The target is heat shock protein 15 from Bacteroidota.

Target sequence: MTEEEIRIDKWLWAVRVFKTRSLASQACRSGKVRINGMVVKPSRDIRCGDVIQISLGSLNKTVEVKAILHNRISAKEVSTYLIDRTPVEEYERQMIIAEMKQEIRPKGKGRPTKRERRDIDRLKDSF

Starting nanobody, numbered sequentially along its chain: DVQLQASGGGSVQAGGSLRLSCVASQNLYDFDAMGWYRQVPGSQRERVALIANEQIKYAGSVEGRFTISRDNAKNSIYLQMNNLKPEDSAVYYCRAFNGDNYWGQGTQVTVSS

Nothing here is measured in a lab: every structure and every effect is a computed prediction.

## Step 1: N98D

N98, in the binder's CDR3, has no lasting contact with the target. The N98D variant is predicted to bind about as well as the starting design, which stays in place. The aspartate finds no steady partner either, which probably explains why the added charge matters so little.

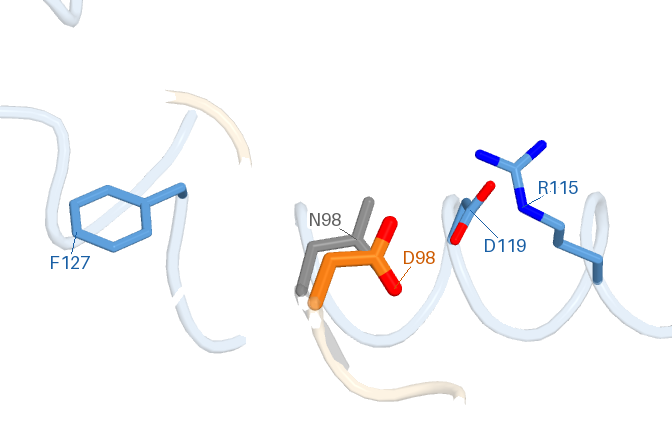
N98D near target R115, D119 and F127, with the old side chain in gray, the new one in orange and target residues in blue. These views use one predicted model apiece and draw its polar contacts as dashes; the discussion ignores those that don't recur across predictions.

## Step 2: G99A

G99 in CDR3 only grazes target A98. With G99A, predicted affinity is neither gained nor lost, and the swap is set aside. Alanine grazes the same residue, so the extra methyl group seems to be tolerated without adding useful packing.

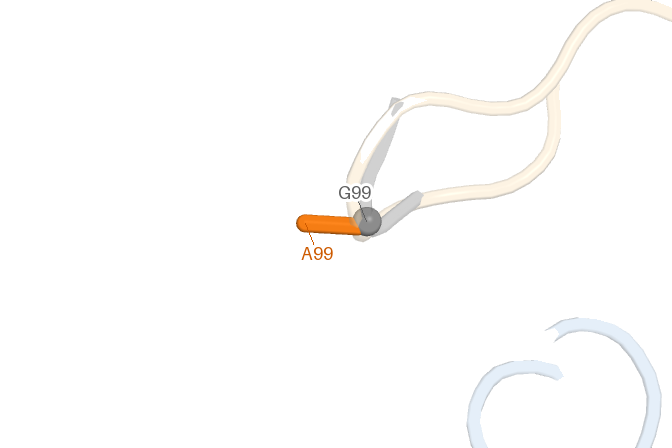
G99A, with the old binder laid onto the new pose and no target residue near enough to draw.

## Step 3: Y29I

Y29 in CDR1 rests against target A75 and K76. Predicted affinity after Y29I turns out lower than for the starting design. Isoleucine holds neither contact, and new packing between binder K57 and target E89 does not make up for it. The shorter, branched side chain probably cannot reach the helix surface that the ring covers.

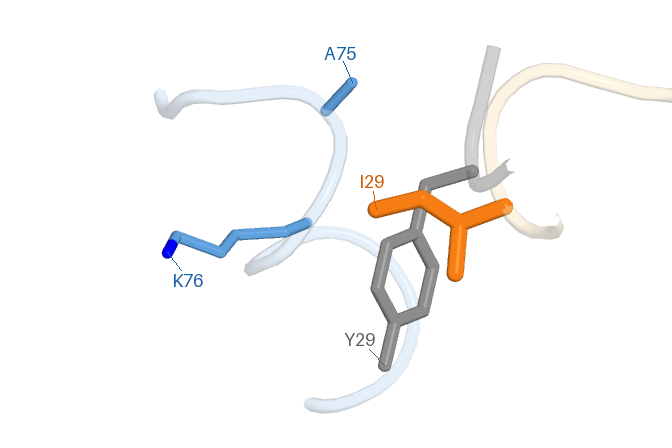
Y29I beside target A75 and K76.

## Step 4: L50I+N98W

L50 in CDR2 sits against target V88, E92 and M95, while binder N98 has no steady partner. If tested, L50I+N98W is expected to come out behind the starting design.

I50 keeps target E92 and M95 but loses V88, and W98 reaches target L123, K124 and F127. Poorer packing at the center may outweigh the new contacts at the edge, though the two swaps are not tried separately.

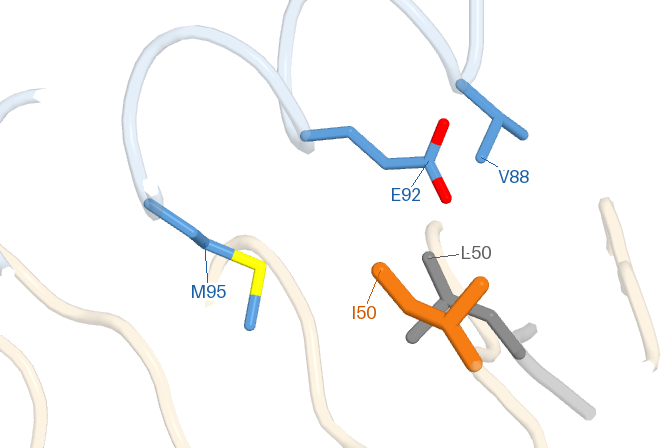
L50I among target V88, E92 and M95.

## Step 5: L50Y+N53D

Both swaps are in CDR2, where L50 contacts target V88, E92 and M95, and N53 lies against target D84 and hydrogen-bonds to it. Computationally, the binder carrying L50Y+N53D compares very unfavorably with the starting design.

No reliable binding pose emerges, so there are no new contacts to read. Tyrosine may be too bulky for the leucine's place, and aspartate would bring a negative charge up to target D84. Either could be responsible.

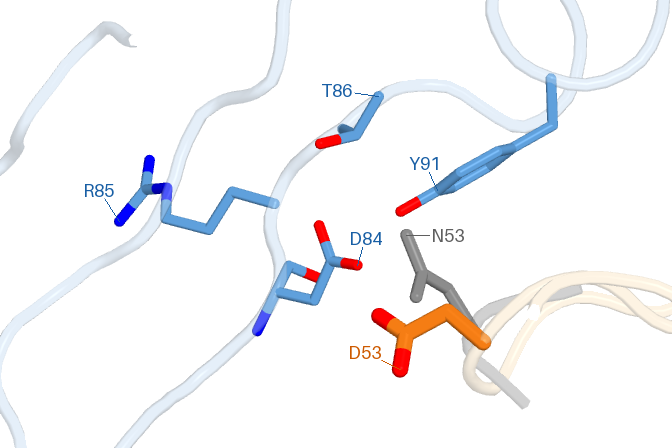
N53D, with the variant laid onto the earlier design's pose, near target D84, R85, T86 and Y91.

## Step 6: K57L

K57 in CDR2 forms salt bridges with target E89 and E92. K57L is expected to raise affinity, and this variant becomes the best design so far.

Leucine gives up both salt bridges and settles against target V88. Exposed salt bridges often contribute little because water competes for the charges, so covering a nonpolar valine is plausibly the better trade.

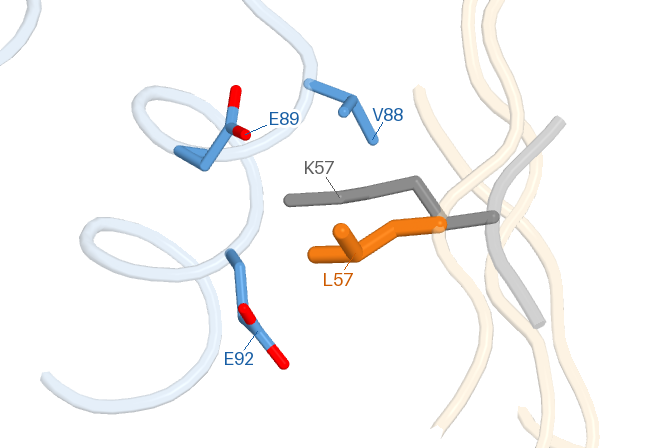
K57L next to target V88, E89 and E92.

## Step 7: Q55E+D100R

In the K57L design, Q55 in CDR2 hydrogen-bonds to the backbone of target T86 and V88 and lies against P87 and V88. D100 in CDR3 just brushes target Q102. The Q55E+D100R variant is predicted to bind about the same as that design and is not carried forward.

R100 now packs against target Q102. E55 keeps its contacts with target P87 and V88, but loses the T86 bond and sits near the like-charged E89. A gain and a loss may be cancelling, or both effects may be small.

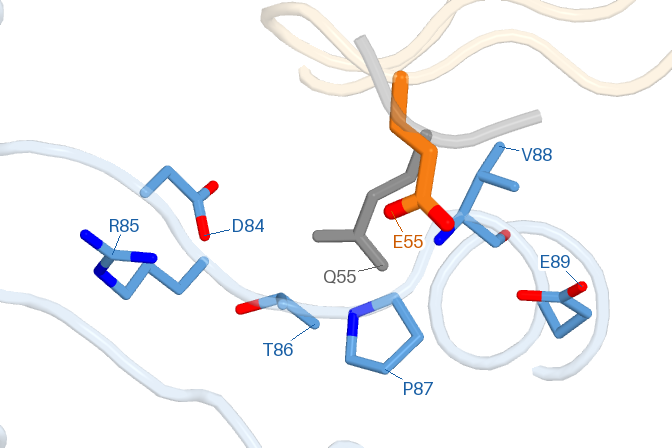
Q55E along the target stretch from D84 to E89.

## Step 8: R95H

R95 in CDR3 leans on target M95 and forms a salt bridge with target E99. As a result of R95H, predicted affinity drops relative to the K57L design.

Histidine keeps the methionine contact but not the salt bridge. The pose shifts, and binder Q55 comes off target P87. Being shorter and mostly neutral, histidine probably cannot hold the binder in position as arginine does.

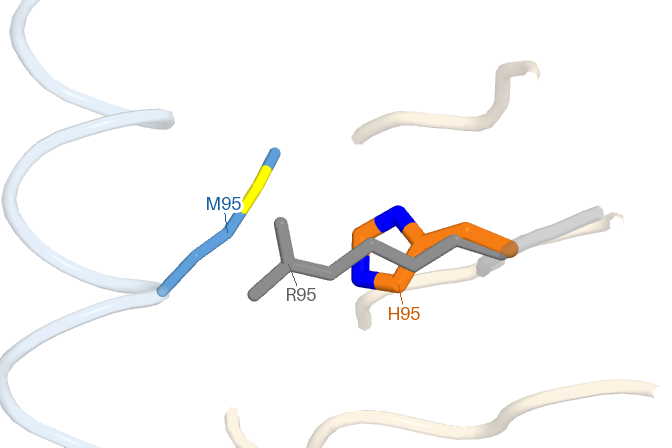
R95H at target M95, with the old binder laid onto the new pose.

## Step 9: D30L+D100R

D30 in CDR1 makes only glancing contact with target A75, as D100 in CDR3 does with target Q102. Modelled affinity following D30L+D100R turns out higher, so both swaps join K57L in the best design so far.

L30 still only skims target A75, but R100 packs against target Q102, and binder N101 gains a hydrogen bond to target E99. Firmer CDR3 contact is a plausible reason, and shedding two negative charges may also suit this acidic site. Neither swap is tried alone, so the credit belongs to the pair.

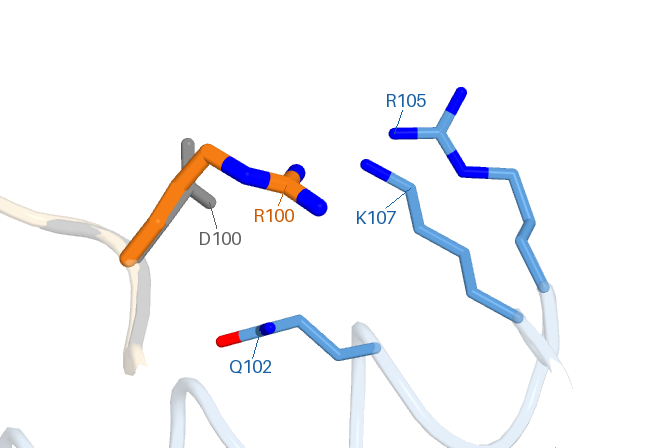
D100R near target Q102, R105 and K107.

## Step 10: Y29S+Q55E

Binder Y29 covers target A75 and K76, and binder Q55 holds the target's T86 to V88 stretch through packing and backbone hydrogen bonds. In a test, Y29S+Q55E is predicted to fall far behind the best design so far.

The variant cannot be placed on the target with confidence. Going by steps 3 and 7, losing the ring while putting an acid near target E89 may weaken two parts of the interface at once.

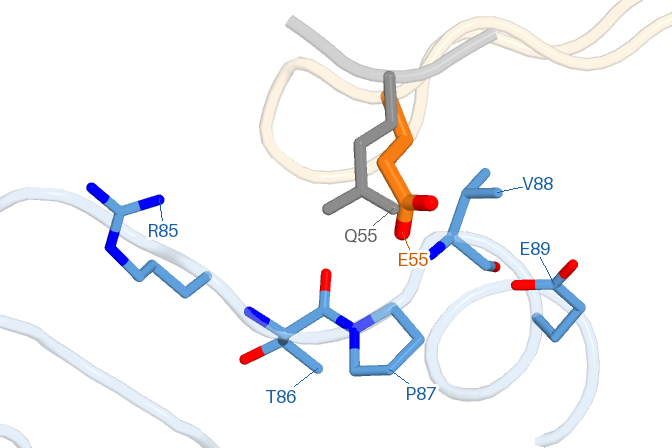
Q55E, with the variant laid onto the earlier design's pose, beside target R85 through E89.

## Step 11: L30D+R100L

Binder L30, which lightly touches target A75, returns to aspartate, while binder R100, which lies against target Q102, becomes leucine. Computationally, this variant binds less favorably than the best design so far.

D30 has no steady contact, L100 meets target I120 instead of Q102, and binder L57 picks up target E89. The new packing apparently does not repay the lost Q102 contact, the restored negative charge, or both.

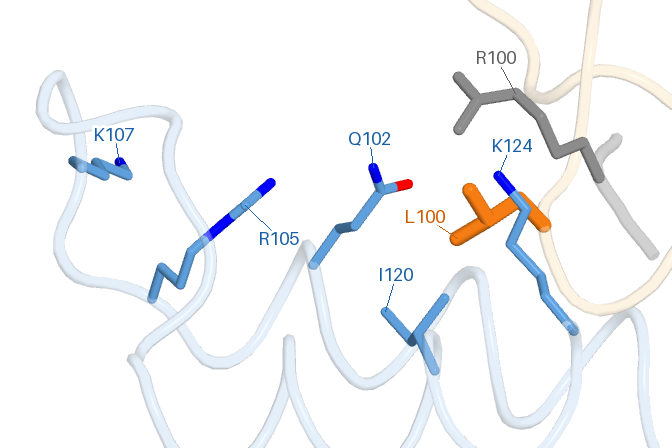
R100L with target Q102, R105, K107, I120 and K124.

## Step 12: N101E

N101 in CDR3 hydrogen-bonds to target E99, Q102 and the backbone of M95, and also packs against M95 and E99. N101E is expected to lower affinity sharply from the best design so far.

Glutamate loses this network and touches only target A98. Nearby, binder F97 comes off target A98, binder R100 leaves target Q102, and framework W103 loses its hydrogen bond to target E99. Binder D32 also ends up near the like-charged target D84. The likely cause is a longer side chain that cannot donate hydrogen bonds and is repelled by target E99.

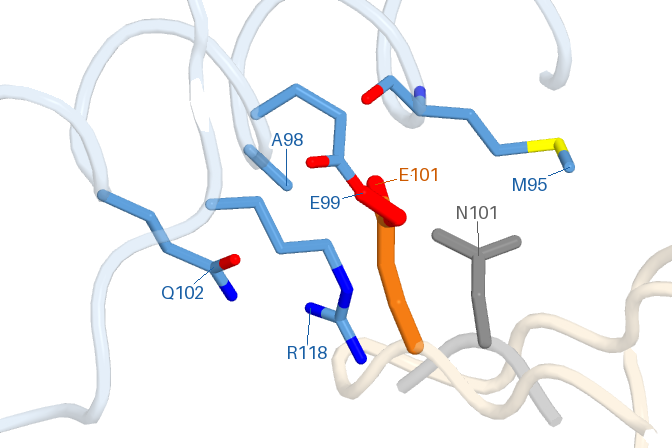
N101E with target M95, A98, E99, Q102 and R118.

## Step 13: G99N+R100P

In CDR3, G99 grazes target A98 and R100 rests on target Q102. The G99N+R100P variant is predicted to bind far worse than the best design so far.

Neither new residue keeps a steady contact, and the pose shifts. Binder F97 loses target A98, and binder N101 loses target M95. In CDR1, A33 now meets target Y91, while D32 forms a salt bridge with target K61 but also nears the acidic D84. Replacing a flexible glycine and adding a rigid proline probably reshapes the loop.

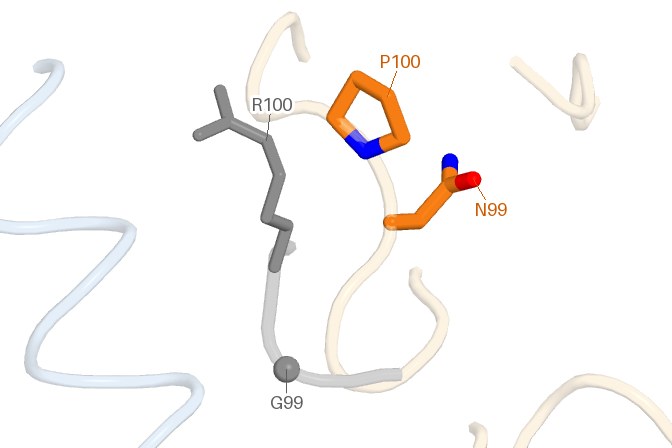
G99N+R100P, with the old binder laid onto the new pose and no target residue close enough to show.

## Step 14: Q55E+N101G

Binder Q55 hydrogen-bonds to the backbone of target T86 and V88, and binder N101 bonds to target M95, E99 and Q102. With Q55E+N101G, computed affinity falls below that of the best design so far.

E55 keeps only target V88 and lies near the like-charged E89, while G101 makes no lasting contact. The pose moves, with binder R100 leaving target Q102 and binder R95 settling against target E99. Losing the asparagine's bonds probably matters, as in step 12, though Q55E may contribute.

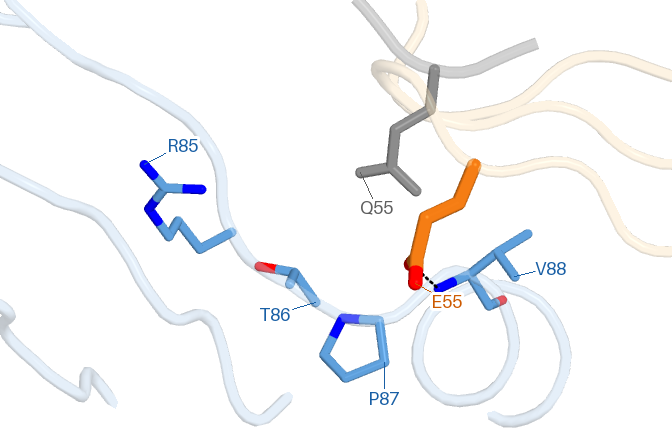
Q55E beside target R85, T86, P87 and V88.

## Step 15: Y29T+N53R

Y29 in CDR1 lies on target A75 and K76, and N53 in CDR2 hydrogen-bonds to target D84. Predicted affinity following Y29T+N53R turns out far lower than for the best design so far.

T29 just reaches target K76. R53 makes a salt bridge with target D84 but comes close to the positive K61, and binder Q55 loses its bond to the backbone of target V88. The lost ring, the repulsion and the arginine's bulk may together outweigh the new salt bridge.

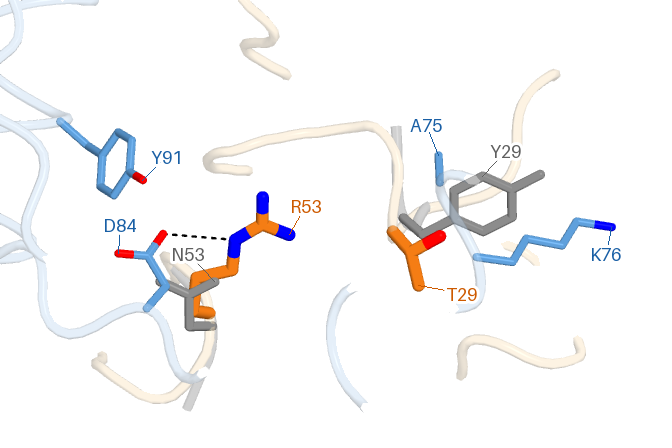
Y29T+N53R with target A75, K76, D84 and Y91.

## Step 16: Y29D+L30F

In CDR1, Y29 packs against target A75 and K76, while L30 only brushes A75. If tested, Y29D+L30F is expected to trail the best design so far.

F30 now sits against target A75, but D29 merely skims A75 and K76, and binder D32 moves near the like-charged target D84. A ring at position 30 does not appear to replace the one at 29.

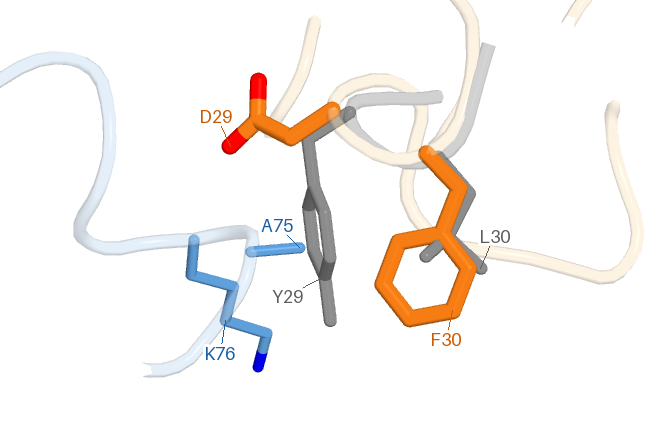
Y29D+L30F beside target A75 and K76.

## The final design

The best design overall is D30L+K57L+D100R, built in steps 6 and 9. It is predicted to bind far better than the starting nanobody, and its interface is modelled with confidence.

Final sequence: DVQLQASGGGSVQAGGSLRLSCVASQNLYLFDAMGWYRQVPGSQRERVALIANEQILYAGSVEGRFTISRDNAKNSIYLQMNNLKPEDSAVYYCRAFNGRNYWGQGTQVTVSS

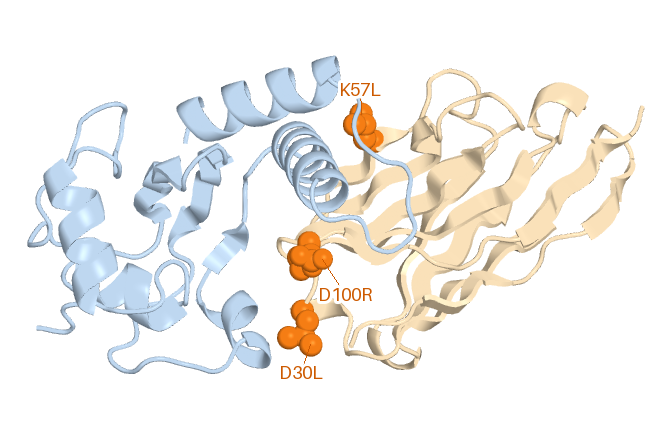
The whole final complex, with the target in pale blue, the binder in pale orange and the side chains of D30L+K57L+D100R as orange spheres.

## What this target wants from a binder

The predictions favor nonpolar cover over target V88, Y91, M95 and A98. Binder L50, A52, L57 and F97 supply it, and at position 57 leucine does better than a lysine with two salt bridges. At binder position 29 they favor tyrosine against target A75 and K76: every variant with a smaller side chain there fares worse, although only isoleucine is tried alone.

Around that packing, they favor neutral amides that can donate hydrogen bonds. Binder N53 pairs with target D84, binder Q55 with the backbone of target T86 and V88, and binder N101 with target M95, E99 and Q102. The evidence is clearest for N101. Arginine is preferred to histidine at binder position 95, even though only its packing on target M95 persists in the final model. Binder L30 and R100 are favored as a pair, and framework R47 and W103 engage target E92 and E99, respectively.

The predictions argue against an acid at binder position 101 and, less certainly, at 53 and 55, all of which lie near acidic target residues. Variants that replace binder L50 or put proline at 100 also fare worse, though each carries a second swap. New contacts at the edge are not predicted to pay off when established ones are lost along the way.